Fitting a minibinder to a DUF3347 helix

An arginine stands out on one helical face of the DUF3347 domain-containing protein from a Chitinophagaceae bacterium. Its positive charge lies beside exposed isoleucines and a methionine, with acidic residues close by. That mixed surface is the target for a 64-residue minibinder with two helices. The structures here are modelled, so every effect on binding is a prediction, not a measurement.

Target sequence: MIRFLFILLLFPLCTNAQSDSIATQEETIDKRIMFRSKVTQLTSYLNEGNGSAAKRLFKSVSDDMQIFIADTKSAMDSTKGSEHKKLEQKFDRQQQLFMQFQRFEPNLIRNKSSINTWTDQFIQTLY

Starting binder: DLIEEIQQKLLDIAEKAVFEAYLKIQKENGNGKKNKKKAKKILKKLIRLMMQIVNLIIFLIFSA

Backbone model:
């Protein structure tokens, strides 16, 4: 009885220590799922030939990429050693993928296959 | 290290499941403003439920 109550008291302490980390994980997961959804919608509009909707969604996807890149840089600046180097490589890859993604804007429908490939690669950098 | 690996695998599986559910909800409800708000609300609840389940599973493993 008493030992079970002690475990229950420890559980809130562990939750409190992780509360900021848990909220951050939920927000990160939400952002990734929303990004995947936008990419899916973009691909669908391109398959339908709806260039106007695709153009608007391309801008929204591009803005989200910049937010993810800023988050990676923030994490990189707050870390040191081998973790900093791993985040720096991820940051550099994200920037490279973003620059290539921008080159597709003049002709989104022609670049449909490339857009799908580069967004999939960008999504992989979010893990 | 083992706990971290299990946690990451559970999160990956759960995130993919939540994404698939979100897509189905969006396709069934269409692109209306009201339906997008409902789908987003459901998404946030699914993410929280997913996180609670993963944390419970890790707690049970750690307690064993």

At the start, the binder's first helix sets Glu15 against the target's Arg32, and Val18 and Phe19 against the target's Ile33. Its second helix brings Ile47 and Arg48 to the target's Glu26. Every swap is in the binder, and each trial builds on the baseline, the best design so far.

What happens with Ile47 to Asn and Arg48 to Phe? Prediction: the modelled interface deteriorates sharply. Ile47 lies across the target's Glu26, Ile29, Asp30 and Ile33, while Arg48 forms a salt bridge with that glutamate. The variant has no reliable placement, possibly because it gives up both a hydrophobic surface and a charge pair.

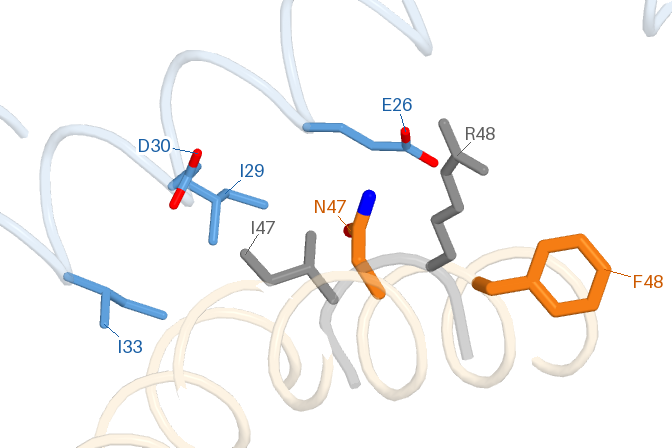
Ile47 to Asn and Arg48 to Phe by target Glu26, Ile29, Asp30 and Ile33, with old side chains gray, new ones orange and target residues blue. Each close-up shows one of several predicted models, with close polar atoms joined by dashes; a bond that most other predictions lack is treated as absent in the text.

How about Tyr22 to Leu, Leu43 to Met and Phe59 to Tyr? Prediction: affinity is lower. Tyr22 and Leu43 flank the target's Met34 from opposite helices, and Phe59 meets the target's Ile7 and Phe11. Even these fairly mild swaps leave the pose uncertain, so shape may matter as well as hydrophobicity.

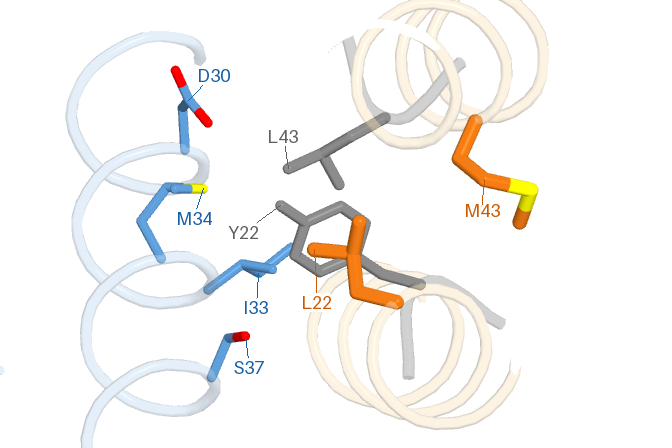
Leu43 to Met and Tyr22 to Leu near target Ile33, Met34 and Ser37.

What do Glu15 to Arg, Leu23 to Ile and Phe59 to Gln do? Prediction: the binder is much less likely to bind. Glu15 pairs with the target's Arg32 and hydrogen-bonds to its Tyr127, so arginine here plausibly turns attraction into repulsion. Leu23's contact with target Thr40 and Phe59's hydrophobic contacts are also at stake, and no dependable pose emerges.

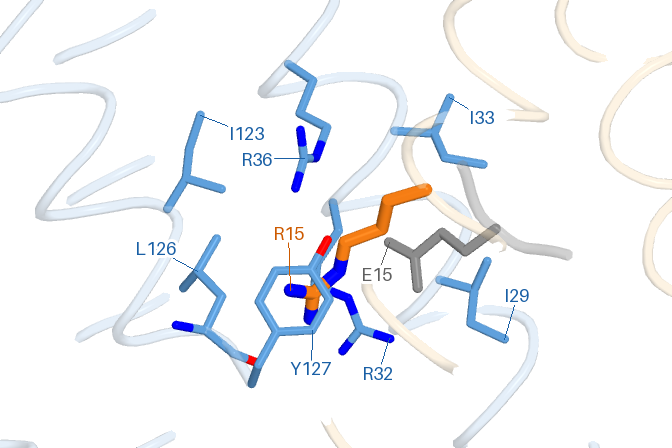
Glu15 to Arg near target Ile29, Arg32, Ile33 and Tyr127.

What follows from Phe19 to Glu with Asn55 to Ala? Prediction: binding is greatly diminished. Phe19 rests on the target's Ile33 and Arg36, whereas Asn55 only grazes target Ile22. Glutamate could in principle pair with that arginine, but the model cannot place the variant with confidence. Losing the ring's cover over the isoleucine is the likelier cause.

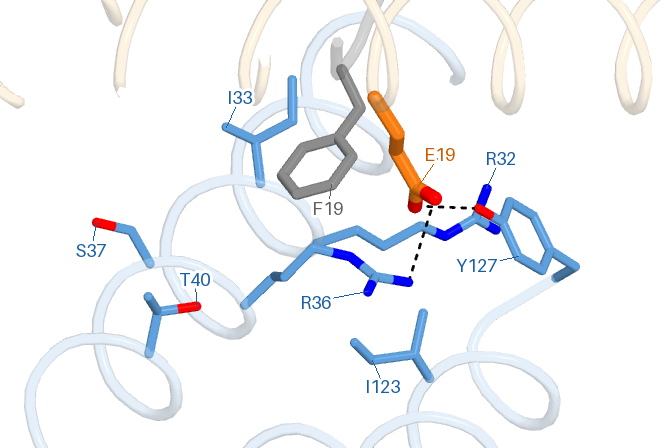
Phe19 to Glu near target Ile33, Arg36 and Ser37.

And Leu23 to Asp, Arg48 to Val and Met50 to Gln? Prediction: the set is expected to hurt. Leu23 and Met50, which touch the target's Thr40 and Ile29 respectively, both turn polar, while valine cannot form a salt bridge to target Glu26. Any of these could account for the unsettled pose.

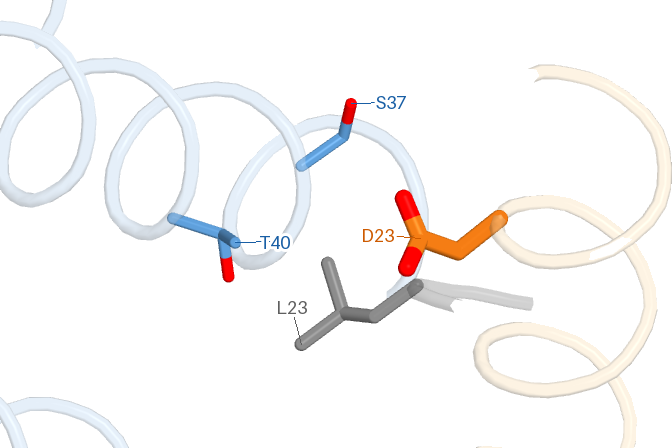
Leu23 to Asp beside target Ser37 and Thr40.

Consider Asp12 to Ile, Glu15 to Lys, Leu43 to Gln and Arg48 to Lys: what changes? Prediction: affinity is far lower. Asp12 only brushes target Tyr127, and position 48 keeps its charge. The stronger suspects for the unresolved pose are lysine facing the target's Arg32 and polar glutamine replacing a leucine against the target's Ile33 and Met34.

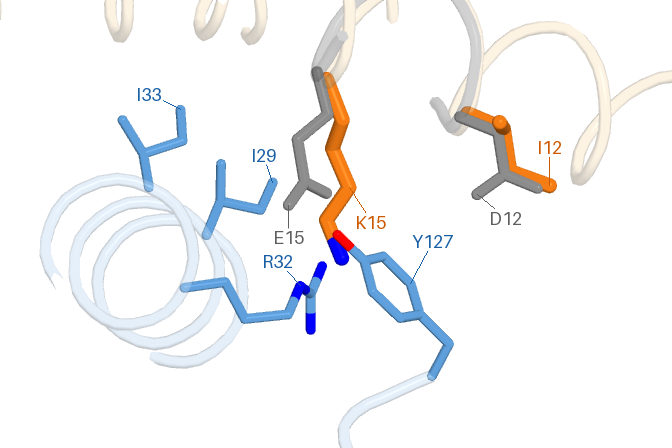
Glu15 to Lys and Asp12 to Ile near target Arg32, Ile33 and Tyr127.

What about Gln7 to Arg, Ala21 to Ile, Ile25 to Leu and Met51 to Val? Prediction: the modelled interface improves. Arg7 reaches the target's Gln25 with a hydrogen bond that Gln7 lacks. The smaller Val51 lets go of that glutamine but stays against target Glu26, where Arg48 now nestles too. Leu43 loses touch with target Met34, and positions 21 and 25 remain off the interface. The new hydrogen bond may help, though no swap is isolated. All four enter the baseline.

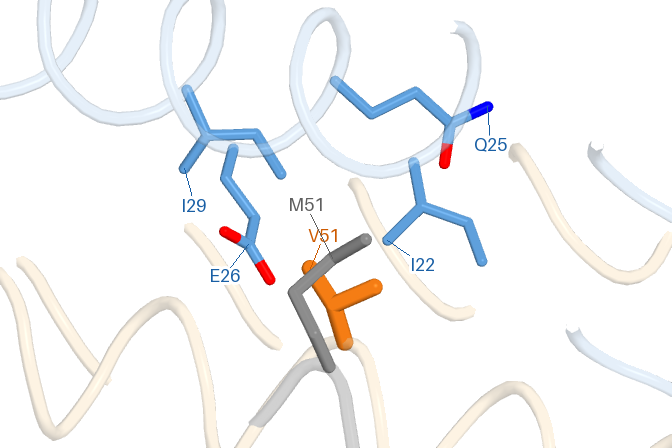
Met51 to Val beside target Gln25 and Glu26.

How does the binder take Glu15 to Asp, Tyr22 to Trp, Leu43 to Lys and Phe59 to Trp? Prediction: it is less likely to bind. Aspartate keeps the charge but may be too short for the target's Arg32. Tryptophan adds bulk by target Met34, and lysine puts a charge by target Ile33. Phe59 has no lasting contact in this baseline. The variant's position is too uncertain to separate these effects.

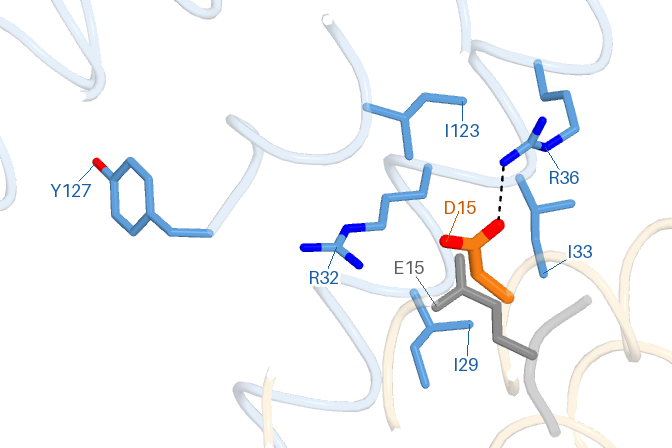
Glu15 to Asp near target Ile29, Arg32 and Ile33.

What comes of Glu15 to Arg with Leu56 to Val? Prediction: the swaps are expected to hurt badly. No trustworthy pose remains. Since Leu56 makes no regular contact with the target, suspicion falls mainly on the charge reversal opposite target Arg32, although valine could also weaken the binder's helix.

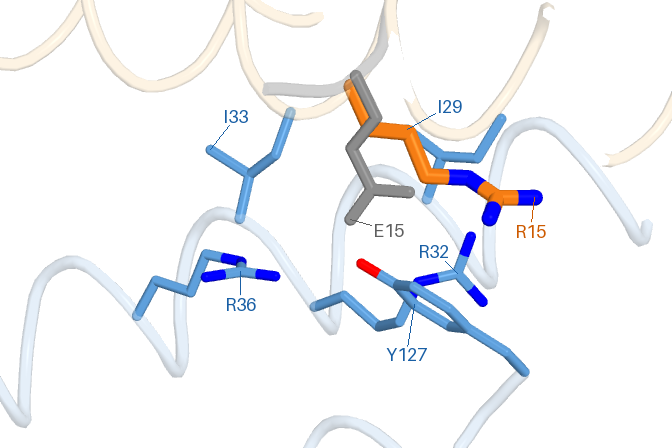
Glu15 to Arg facing target Arg32, Ile33 and Arg36.

What is the effect of Tyr22 to Leu and Val51 to Arg? Prediction: affinity drops steeply. Tyr22 spans the target's Ile33, Met34 and Ser37, a breadth leucine may not match. Arginine looks a natural partner for target Glu26, but it is far longer than the valine sitting there, and the model finds no convincing arrangement.

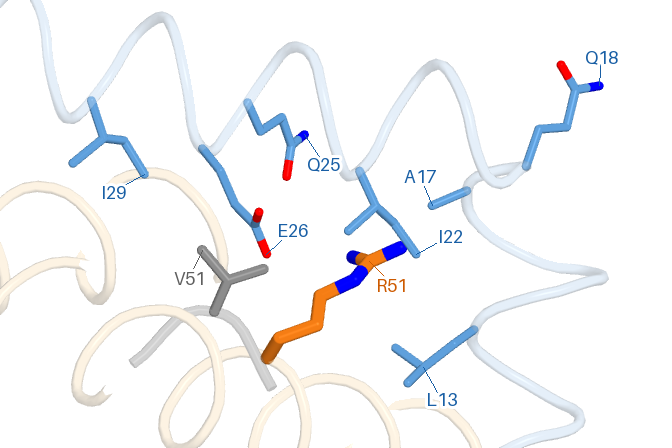
Val51 to Arg near target Ile22, Gln25 and Glu26.

How do Glu15 to Asp, Lys16 to Ile, Tyr22 to Phe and Lys36 to Arg fare? Prediction: binding is strongly diminished. Lys16 and Lys36 merely skim the target's Arg36 and Gln41, respectively. The more central changes shorten the acid facing target Arg32 and remove the tyrosine's hydroxyl. Either might explain why the pose becomes unreliable.

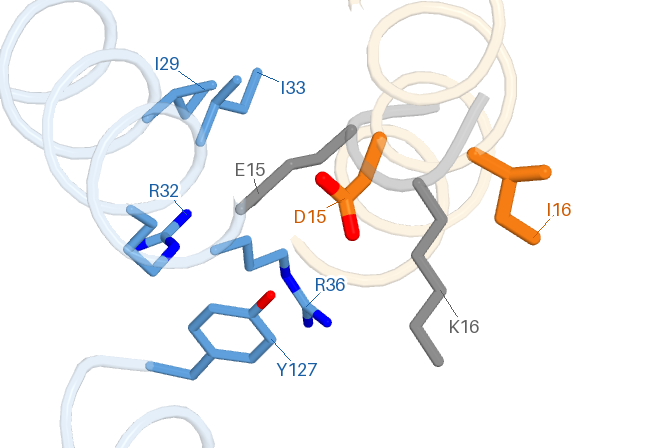
Glu15 to Asp and Lys16 to Ile near target Arg32, Ile33 and Arg36.

What if the swaps are Gln8 to Ala, Glu15 to Phe and Arg48 to Tyr? Prediction: the design is far less likely to bind. Gln8 has only a glancing contact with target Gln25. The new rings, however, cannot recreate the salt bridges to the target's Arg32 and Glu26, which may be why no clear pose forms.

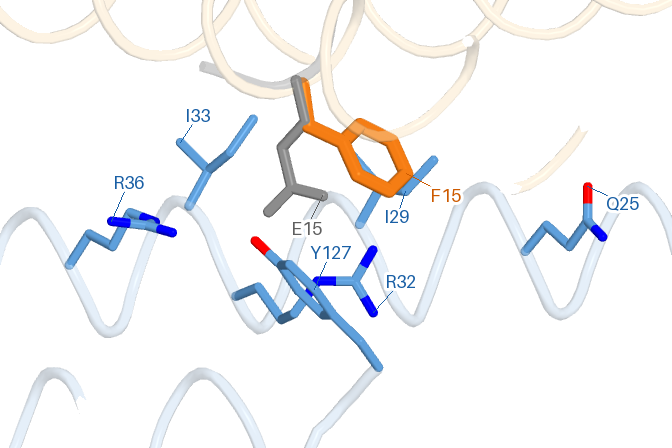
Glu15 to Phe near target Ile29, Arg32 and Ile33.

Where do Leu11 to Lys, Glu20 to Asp, Ile21 to Ala and Lys33 to Asp lead? Prediction: the modelled interface deteriorates severely. Leu11 just reaches target Gln25, and the others have no consistent partner on the target, so contacts do not explain the loss of a credible pose. The binder's own fold may suffer.

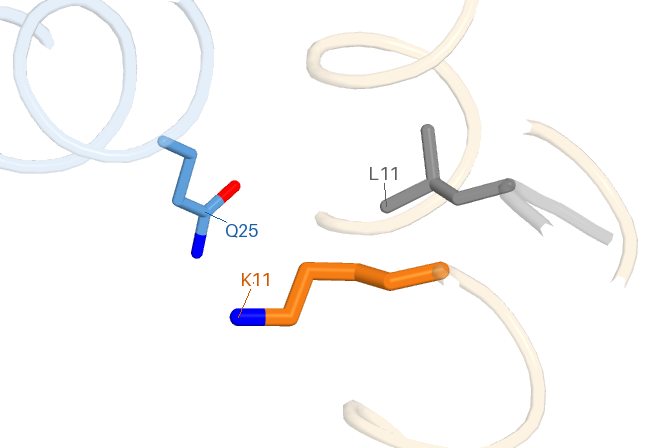
Leu11 to Lys beside target Gln25.

What happens with Val18 to Leu and Asn31 to Thr? Prediction: the pair boosts binding. Val18 sits against the target's Ile33, while Leu18 only lightly meets that residue and target Ile29. Position 31, in the loop, stays clear. Leu11 settles against target Gln25, and Ile47 loses target Ile33. These shifts offer no obvious explanation, though leucine generally suits a helix better than valine. Both swaps carry forward.

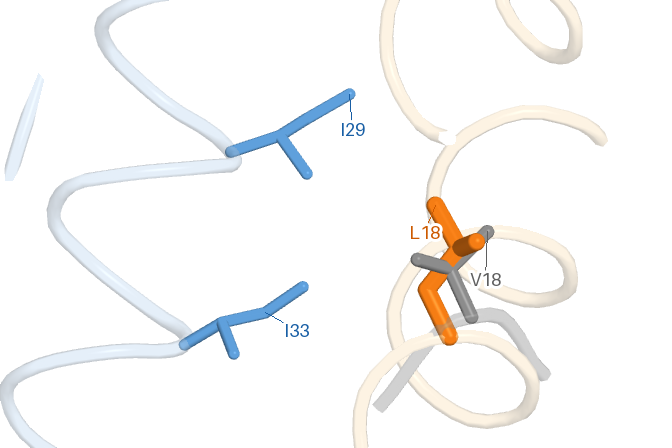
Val18 to Leu beside target Ile29 and Ile33.

How about Lys40 to Tyr with Ile47 to Leu? Prediction: affinity is much lower. Tyr40 keeps the contact with target Met34 and adds a hydrogen bond to target Asp30, and Glu15 regains its bond to target Tyr127. But Leu47 loses target Glu26, Tyr22 slips off the target's Ile33 and Met34, and Leu11 leaves target Gln25. The bulky ring or leucine's different branching may shift the fit, at a cost the new bonds cannot repay.

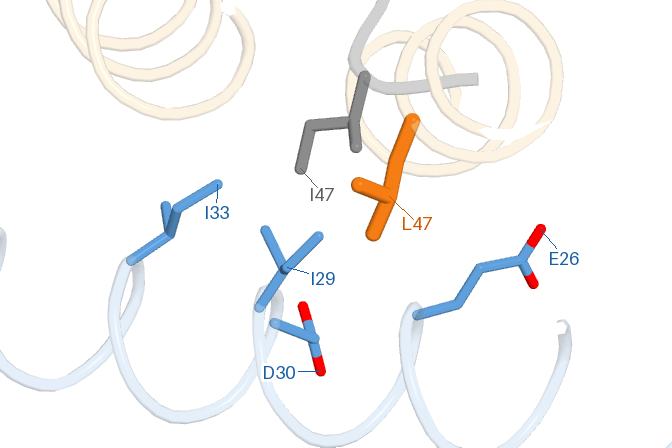
Ile47 to Leu near target Glu26, Ile29 and Asp30.

What do Leu23 to Met, Gln26 to Leu and Lys40 to His bring? Prediction: the design is more likely to bind. Leu23 has no steady partner in this baseline, but the longer Met23 reaches the target's Ser37 and Thr40. His40 keeps target Met34 and adds both contact and a hydrogen bond with target Asp30. Position 26 trades a faint touch on target Ser37 for one on target Gln41. Tyr40 also bonds to that aspartate, so the bond alone is no guarantee. All three swaps join the baseline.

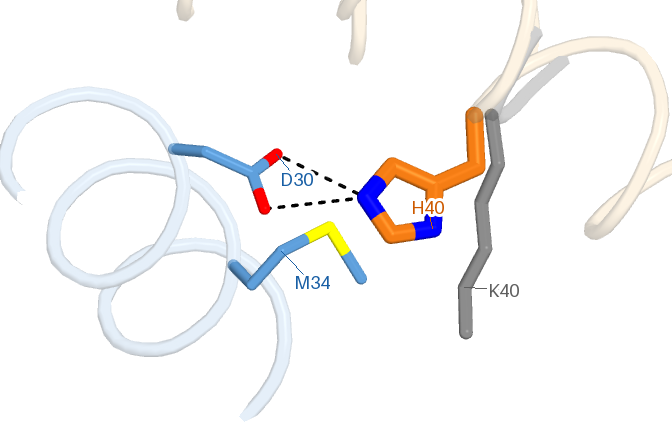
Lys40 to His beside target Asp30 and Met34.

And Lys34 to Glu, Arg48 to Lys, Gln52 to Lys and Leu60 to Ile? Prediction: affinity is essentially unchanged. Lys48 still leans on the target's Glu26 but loses the salt bridge, suggesting that this bond is dispensable here. The other positions stay off the target, and the baseline stands.

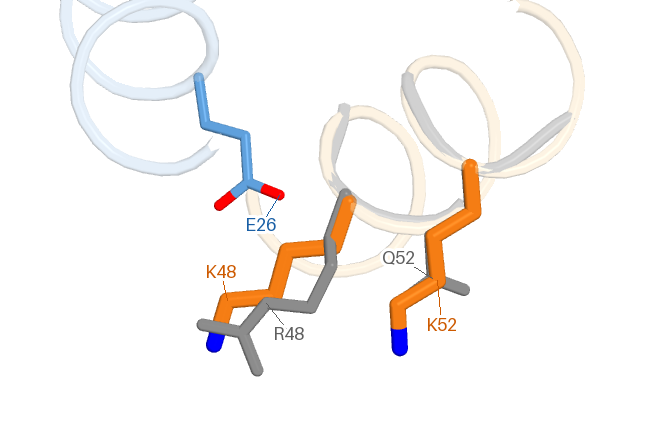
Arg48 to Lys and Gln52 to Lys near target Glu26.

What follows from Glu15 to Gln, Leu26 to Ala and Arg48 to Gln? Prediction: the set is expected to hurt considerably. Leu26 is peripheral, but the glutamines remove the charges facing the target's Arg32 and Glu26, and the pose becomes doubtful. Gln15 has nearly glutamate's shape, which hints that the charge itself matters.

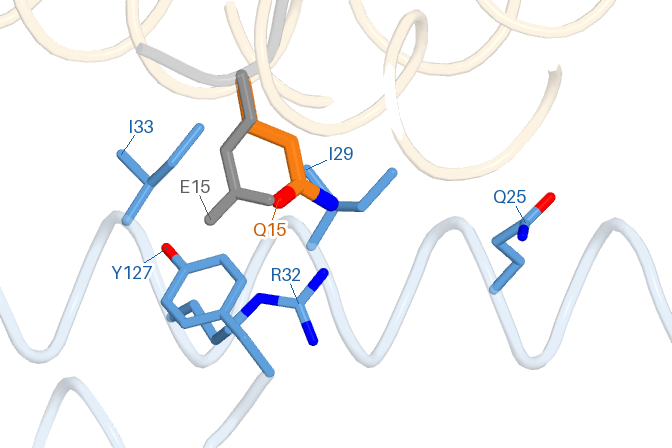
Glu15 to Gln near target Ile29, Arg32 and Ile33.

What about Asp12 to Asn, Asn35 to Gly, Lys36 to Glu and Arg48 to Lys? Prediction: the modelled interface holds about level. Position 12 exchanges a slight touch on target Arg32 for firmer contact with target Tyr127. Glu36 drops a marginal contact with target Gln41, and position 35 has none either way. Lys48 again rests on target Glu26 without a salt bridge. The baseline stays.

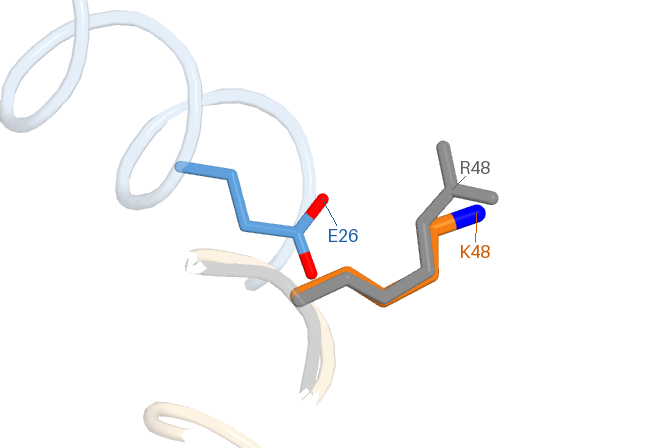
Arg48 to Lys beside target Glu26.

The best design overall carries Gln7 to Arg, Val18 to Leu, Ala21 to Ile, Leu23 to Met, Ile25 to Leu, Gln26 to Leu, Asn31 to Thr, Lys40 to His and Met51 to Val. The model places it confidently and finds it far more likely to bind than the starting binder.

Final binder: DLIEEIRQKLLDIAEKALFEIYMKLLKENGTGKKNKKKAHKILKKLIRLMVQIVNLIIFLIFSA

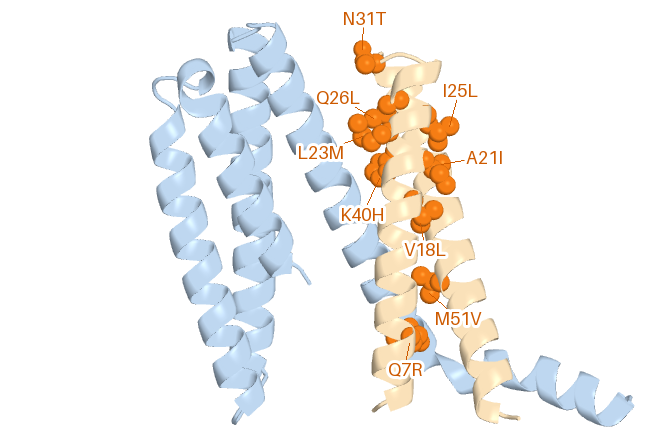
The final complex, with the target pale blue, the binder pale orange and side chains that differ from the start as orange spheres.

So what does this target want? Because the swaps come in groups, each preference is an inference. On the binder's first helix, the predictions favor Glu15, a full-length acid for the target's Arg32, and the aromatic Phe19 and Tyr22 over the target's Ile33, Met34 and Ser37. At the edges, they favor Arg7 donating a hydrogen bond to target Gln25 and flexible Met23 reaching target Thr40.

On the second helix, the predictions favor a compact hydrogen-bonding ring, His40, by the target's Asp30 and Met34, with Lys44 also against that aspartate. Hydrophobic Leu43 covers target Ile33, and Ile47 covers target Ile29. Target Glu26 is best met by small Val51 and a long, positive side chain at 48, either arginine or lysine.

The predictions argue against reversing, removing or shortening the acid at binder position 15, putting polar side chains at 19, 43 or 47, and reshaping Tyr22 or Ile47. Even conservative swaps deserve caution there, since an added hydrogen bond may not make up for a poorer fit over the target's hydrophobic patch.